A site that mixes greasy side chains, charged residues and the exposed edge of a β-strand poses a chemical problem: a binder must cover the nonpolar surface while giving partners to the polar groups it takes from water. Here that site belongs to a poly A polymerase head domain-containing protein from Bacillota.

Target sequence: MELSVFTDLATLFHKNGFRLYLIGGTSRDYLLNLPIDDFDMVTDATPANMETFLHDADYRFAHYGNVKLRFNNHKIDITTLRQESGYKDYRHPQSIQFVSAIEQDYARRDFTINALYIDSDMKIYDFADGLAHLKEKRIVMIGEPYLRIQEDPLRILRALRFHMRLGFDIDEPLKQAIIHNIDMLAYITPAKVNAEINKMLHIDEEQTKHLLNSFGIQEAY

Starting minibinder sequence: MSRRPDSEMPTAEEFVEALGLRSVDELLEFLVDVHDNPPTDHPDTVDLPAIADALIAAGRYKPRRR

At the start, the binder's Met9 rests among the target's Leu3, Phe6, Thr7, Tyr30 and Met122. The binder's second helix lies against target residues including Leu131, Leu134 and Lys135, and its short strand pairs with the target's strand at Ile124.

Each candidate mutates the running best, initially this design. All structures and outcomes here come from computational prediction, not from an assay.

## Candidate 1: position 42

Problem: The binder's His42 sits in a loop with no lasting target contact. With histidine 42 to glutamate, is binding tightened or loosened?

Solution: Tightened, by the look of the prediction, and this becomes the running best. Glu42 has no lasting contact either, so the contacts leave the gain unexplained.

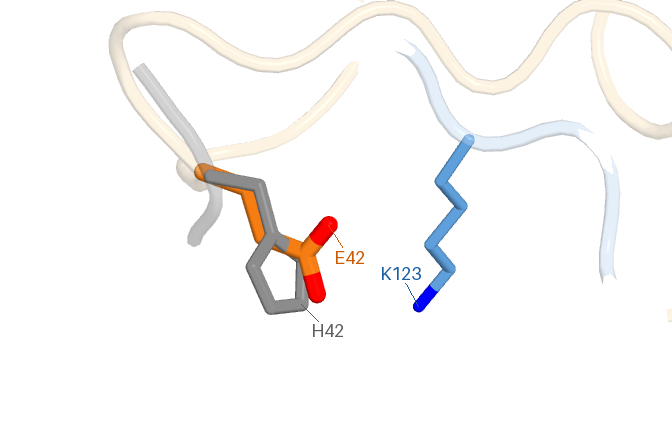
Histidine 42 to glutamate, with the old side chain gray, the new one orange and the target's Lys123 blue. Here and below, any dashes link polar atoms that lie close in one sampled model; the description keeps to bonds found in a majority of the models.

## Candidate 2: position 28

Problem: Leu28, in the binder's second helix, leans on the target's Leu134 and Lys135. Does leucine 28 to tyrosine confer improved recognition of the target?

Solution: No, predicted recognition worsens greatly, and Leu28 stays. The binder cannot be placed with confidence, so there are no new contacts to read. The larger, more rigid side chain may fit this spot poorly.

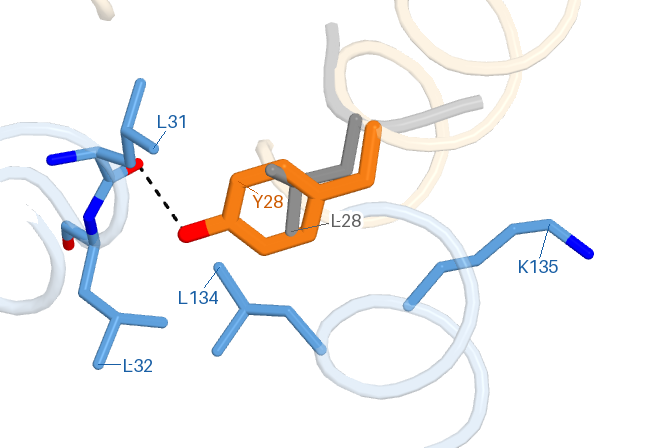
Leucine 28 to tyrosine, with the target's Leu31, Leu32, Leu134 and Lys135.

## Candidate 3: position 11

Problem: The binder's loop residue Thr11 touches the target's Met1. Does threonine 11 to tyrosine impair binding?

Solution: Yes, modelled binding is impaired, so Thr11 remains. Tyr11 hydrogen-bonds to the backbone of the target's Met1 and touches both Met1 and Leu3. The target's Asn33 loses contact with the binder's Ala12 and meets its Val24 instead, suggesting that the ring nudges the binder out of place. Extra contacts need not mean a better fit.

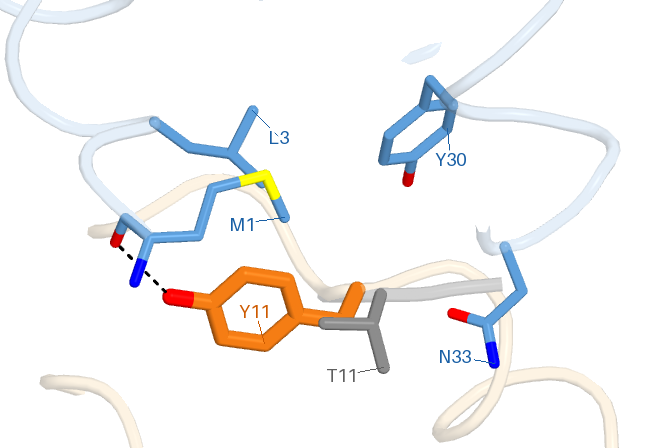
Threonine 11 to tyrosine, with the target's Met1, Leu3, Tyr30 and Asn33.

## Candidate 4: positions 12 and 45

Problem: Ala12, in the binder's first helix, touches the target's Asn33, while its strand residue Thr45 meets the target's Lys123 and Tyr125. Is the variant with alanine 12 to asparagine and threonine 45 to tyrosine going to bind worse?

Solution: Yes, it is predicted to bind worse, and both mutations are dropped. No reliable arrangement of the complex emerges. Either larger side chain could crowd the interface, but their effects cannot be separated.

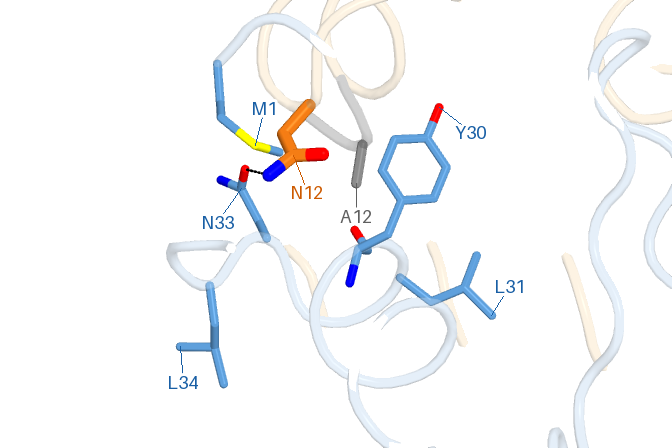
Alanine 12 to asparagine, with the target's Met1, Tyr30, Leu31, Asn33 and Leu34.

## Candidate 5: position 9

Problem: From a binder loop, Met9 reaches the target's Leu3, Phe6, Thr7, Tyr30 and Met122. Is binding gained or reduced with methionine 9 to tryptophan?

Solution: Neither; computed binding is about unchanged, and Met9 stays. Trp9 trades the target's Tyr30 for Leu22 and Ile118, and the binder's Pro10 regains contact with the target's Met122. This largely nonpolar patch seems to accept more bulk without rewarding it.

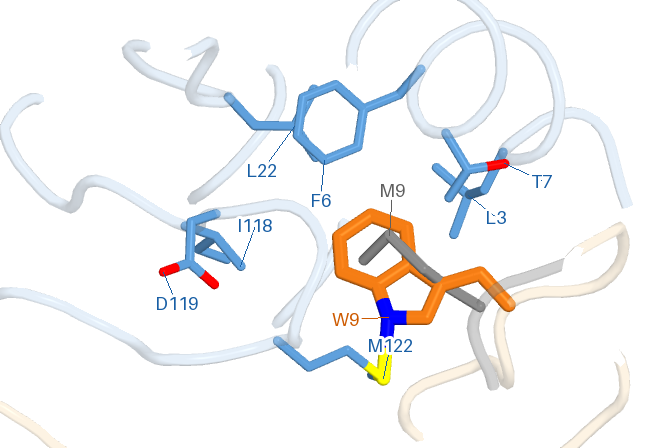
Methionine 9 to tryptophan, with target residues including Leu3, Phe6, Leu22, Ile118 and Met122.

## Candidate 6: positions 13 and 44

Problem: Glu13, in the binder's first helix, grazes the target's Asn33. The binder's loop residue Asp44 shares a backbone hydrogen bond with the target's Asp126 and touches Phe127. With glutamate 13 to alanine and aspartate 44 to asparagine, is binding tightened or loosened?

Solution: Tightened, according to the prediction, and both mutations join the running best. The contacts stay the same. Removing negative charge beside the target's Asp126 may ease repulsion, though neither mutation can be credited alone.

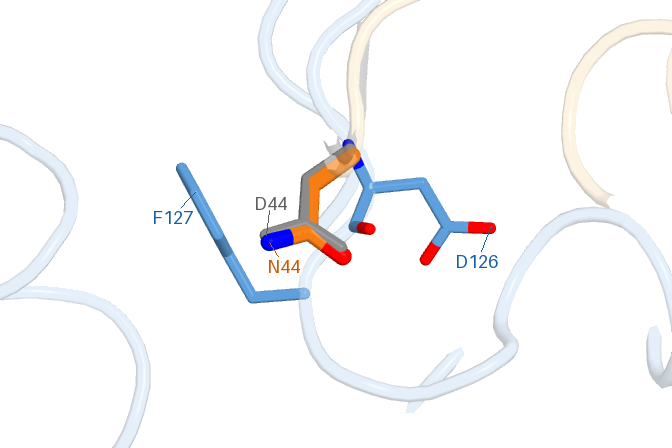
Aspartate 44 to asparagine, with the target's Asp126 and Phe127.

## Candidate 7: positions 3 and 46

Problem: The binder's loop residue Arg3 has no settled target partner, while its strand residue Val46 pairs backbone to backbone with the target's Ile124. Do arginine 3 to histidine and valine 46 to leucine confer improved recognition?

Solution: No, predicted recognition worsens, and neither is kept. His3 also lacks a partner. Leu46 retains the hydrogen bond and presses against Ile124, and the binder's Asn44 adds packing against the target's Asp126, so the contacts do not explain the loss. Leucine favors strands less than valine does, but either mutation could be responsible.

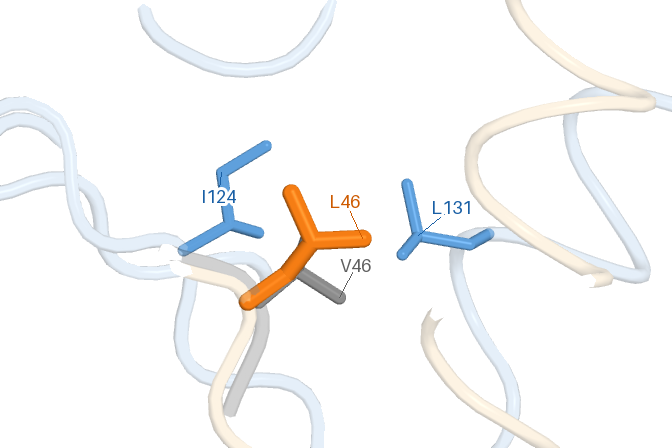
Valine 46 to leucine, with the target's Ile124 and Leu131.

## Candidate 8: position 49

Problem: Pro49, early in the binder's third helix, rests on the target's Asp121 and Met122. Does proline 49 to glycine impair binding?

Solution: No, it greatly improves predicted binding, and Gly49 enters the running best. The binder's Gly49 and Leu48 both form backbone hydrogen bonds with the backbone of the target's Met122. The binder's Pro10 also touches that methionine, and its Arg66 makes a salt bridge with the target's Asp8. Proline lacks an amide hydrogen and restricts the backbone, so glycine probably lets the strand pairing extend.

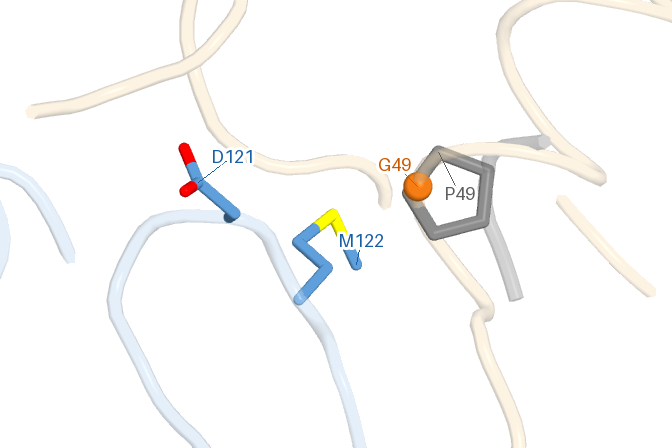
Proline 49 to glycine, with the target's Asp121 and Met122.

## Candidate 9: position 9

Problem: The binder's Met9 still lies among the target's Leu3, Phe6, Thr7, Tyr30 and Met122. Is the methionine 9 to arginine variant going to bind worse?

Solution: No, it is expected to bind about equally, and the running best stands. Arg9 loses the target's Phe6 and Tyr30 but hydrogen-bonds to the backbone of its Ser120. The binder's Pro10 and Phe15 both let go of the target's Met122. Arginine's long stem and new polar bond may offset the lost packing.

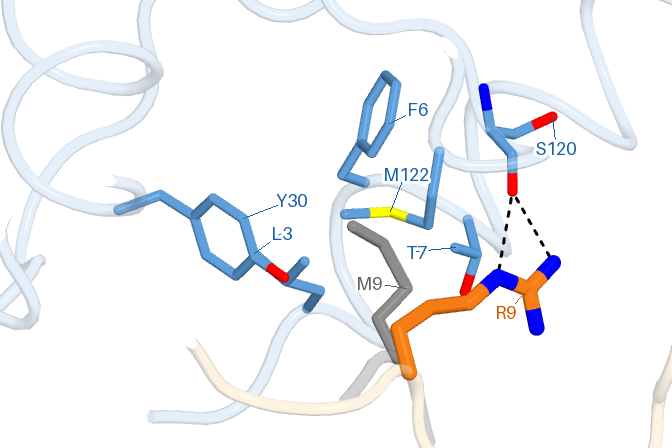
Methionine 9 to arginine, with the target's Leu3, Phe6, Thr7, Tyr30, Ser120 and Met122.

## Candidate 10: position 1

Problem: The binder's terminal Met1 lies against the target's His14 and hydrogen-bonds to it through its own backbone. Is binding gained or reduced with methionine 1 to threonine?

Solution: Neither; modelled binding is about the same, and Met1 is retained. Thr1 only brushes the target's Thr7, Thr11, His14, Ser120 and Asp121, which suggests that the contacts of this chain end contribute little.

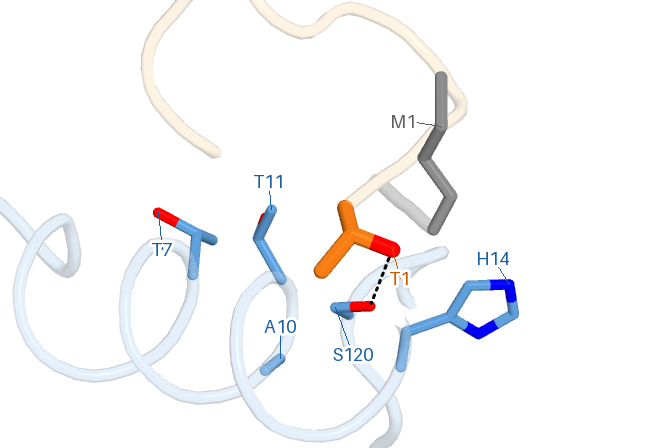
Methionine 1 to threonine, with the target's Thr7, Ala10, Thr11, His14 and Ser120.

## Candidate 11: position 46

Problem: The binder's strand residue Val46 now packs against the target's Ile124 as well as bonding to its backbone. With valine 46 to glycine, is binding tightened or loosened?

Solution: Loosened, and greatly so in the prediction; Val46 stays. Gly46 loses Ile124 and merely skims the target's Met122. The binder's Asn44 loses its backbone bond to the target's Asp126, and its Arg3 loses a recently formed hold on the target's Asp121, although its Thr11 gains the target's Met1. Valine's branched side chain probably both supplies packing and keeps the strand extended.

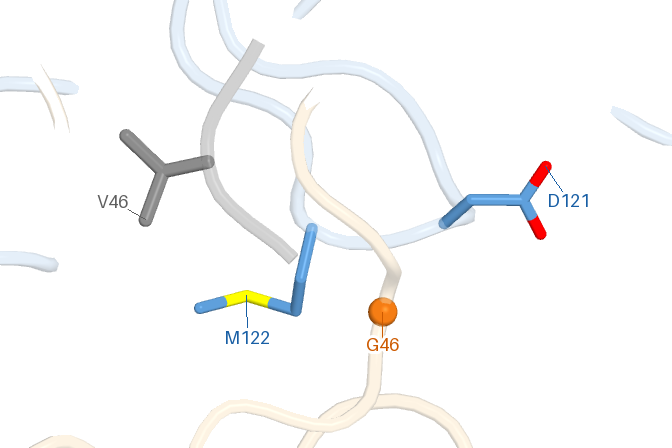
Valine 46 to glycine, with the old binder laid onto the new pose, beside the target's Asp121 and Met122.

## Candidate 12: position 31

Problem: Leu31, in the binder's second helix, makes only glancing contact with the target's own Leu31, Ile124 and Leu131. Does leucine 31 to methionine confer improved recognition?

Solution: No; predicted recognition is essentially unaffected, and leucine remains. Met31 settles more closely against the target's Leu31 and Leu131, but the cost of ordering a more flexible side chain may cancel that benefit.

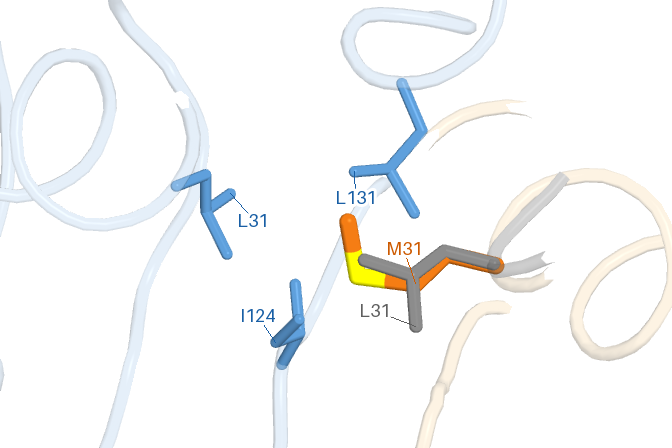
Leucine 31 to methionine, with the target's Leu31, Ile124 and Leu131.

## Candidate 13: position 9

Problem: Return to the binder's Met9, surrounded by the target's Leu3, Phe6, Thr7, Tyr30 and Met122. Does methionine 9 to phenylalanine impair binding?

Solution: No; computed binding is left about intact, and the running best is unchanged. Phe9 exchanges the target's Phe6 for Ser120 and keeps the other contacts. As with tryptophan and arginine, a sizeable side chain with some nonpolar surface appears sufficient.

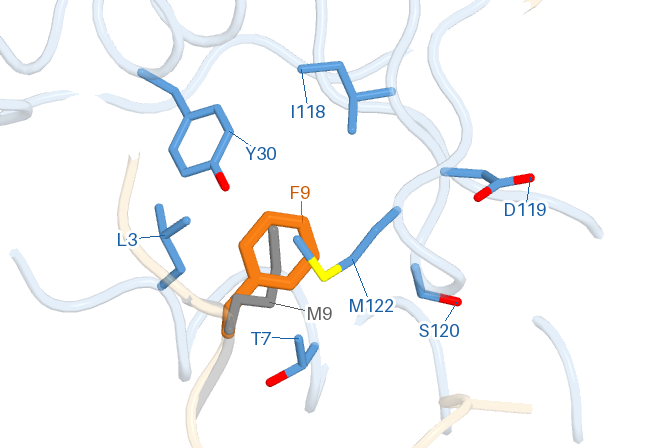
Methionine 9 to phenylalanine, with target residues including Leu3, Thr7, Tyr30, Ser120 and Met122.

## Candidate 14: positions 28 and 46

Problem: The binder's helical Leu28 meets the target's Leu134 and Lys135, and its strand residue Val46 holds the target's Ile124. Is the variant with leucine 28 to valine and valine 46 to alanine going to bind worse?

Solution: Yes, far worse by prediction, and neither mutation is carried forward. The modelled complex is too uncertain to show contacts. Shortening both side chains plausibly removes nonpolar packing, though the share of each is unknown.

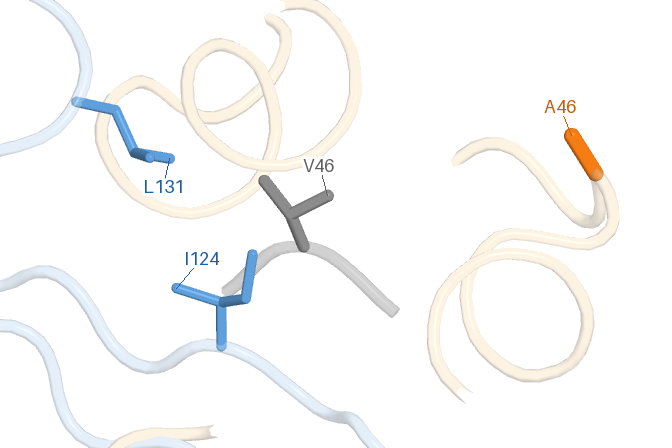
Valine 46 to alanine, with the variant laid onto the earlier design's pose, beside the target's Ile124 and Leu131.

## Candidate 15: position 28

Problem: The binder's Leu28 still touches the target's Leu134 and Lys135, but since candidate 2 the running best has acquired Ala13, Asn44 and Gly49. In this setting, is binding gained or reduced with leucine 28 to tyrosine?

Solution: Reduced, the prediction says, and Leu28 stays. Tyr28 keeps the old contacts, reaches the target's Leu31 and Leu32, and hydrogen-bonds to that Leu31's backbone. The binder's Leu31 gains the target's Leu131, while its Val24 loses the target's Leu32. The improved interface may hold the binder in place this time, yet the ring still seems to disturb the helix's fit.

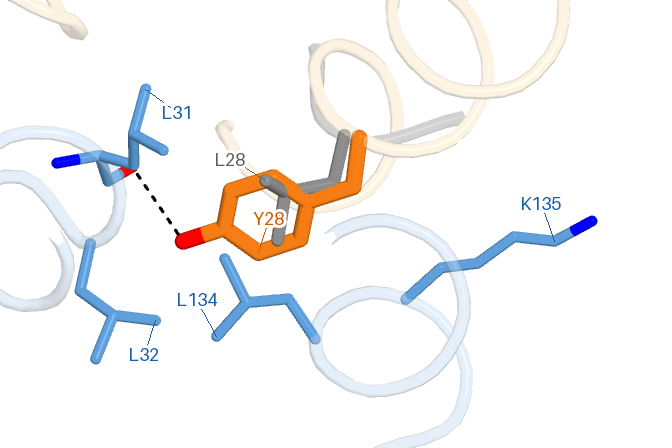
Leucine 28 to tyrosine, with the target's Leu31, Leu32, Leu134 and Lys135.

## What the predictions favor

The overall best is candidate 8, predicted to bind far better than the start. It carries histidine 42 to glutamate, glutamate 13 to alanine, aspartate 44 to asparagine and proline 49 to glycine.

Final sequence: MSRRPDSEMPTAAEFVEALGLRSVDELLEFLVDVHDNPPTDEPNTVDLGAIADALIAAGRYKPRRR

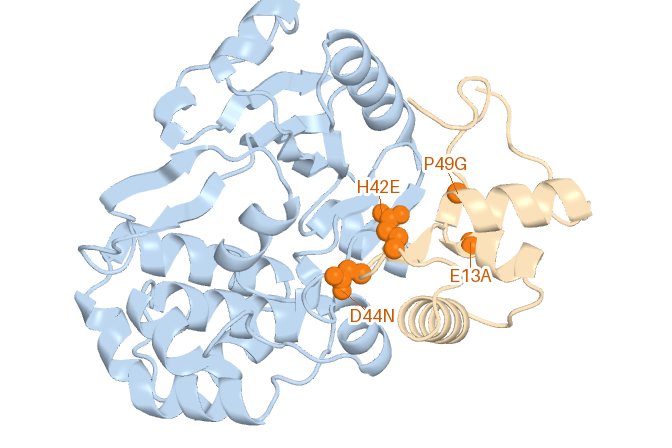
The whole final complex, with the target pale blue, the binder pale orange and side chains that differ from the start as orange spheres.

Above all, the predictions favor backbone pairing along the target's strand edge: binder Asn44 with target Asp126, binder Val46 with target Ile124, and binder Leu48 and Gly49 with target Met122. This calls for a strand-forming, nonpolar valine at binder position 46 and glycine over proline at 49. Glycine's value depends on where it sits, since it is strongly disfavored at 46.

Nearby, complementary charge appears useful. The binder's Glu42 forms a salt bridge with the target's Lys123 in the final model, and its neutral Asn44 is favored, at least together with Ala13. On the second helix, binder position 28 does best with leucine against the target's Leu134 and Lys135. Binder position 9 accepts varied large side chains, 31 takes leucine or methionine, and 1 seems to matter little.

The predictions argue against tyrosine at binder positions 11 and 28, enlarging 12 and 45 together, shrinking 28 and 46 together, and combining His3 with Leu46. They favor a binder whose backbone can pair with the target's strand, flanked by nonpolar side chains that fit without crowding.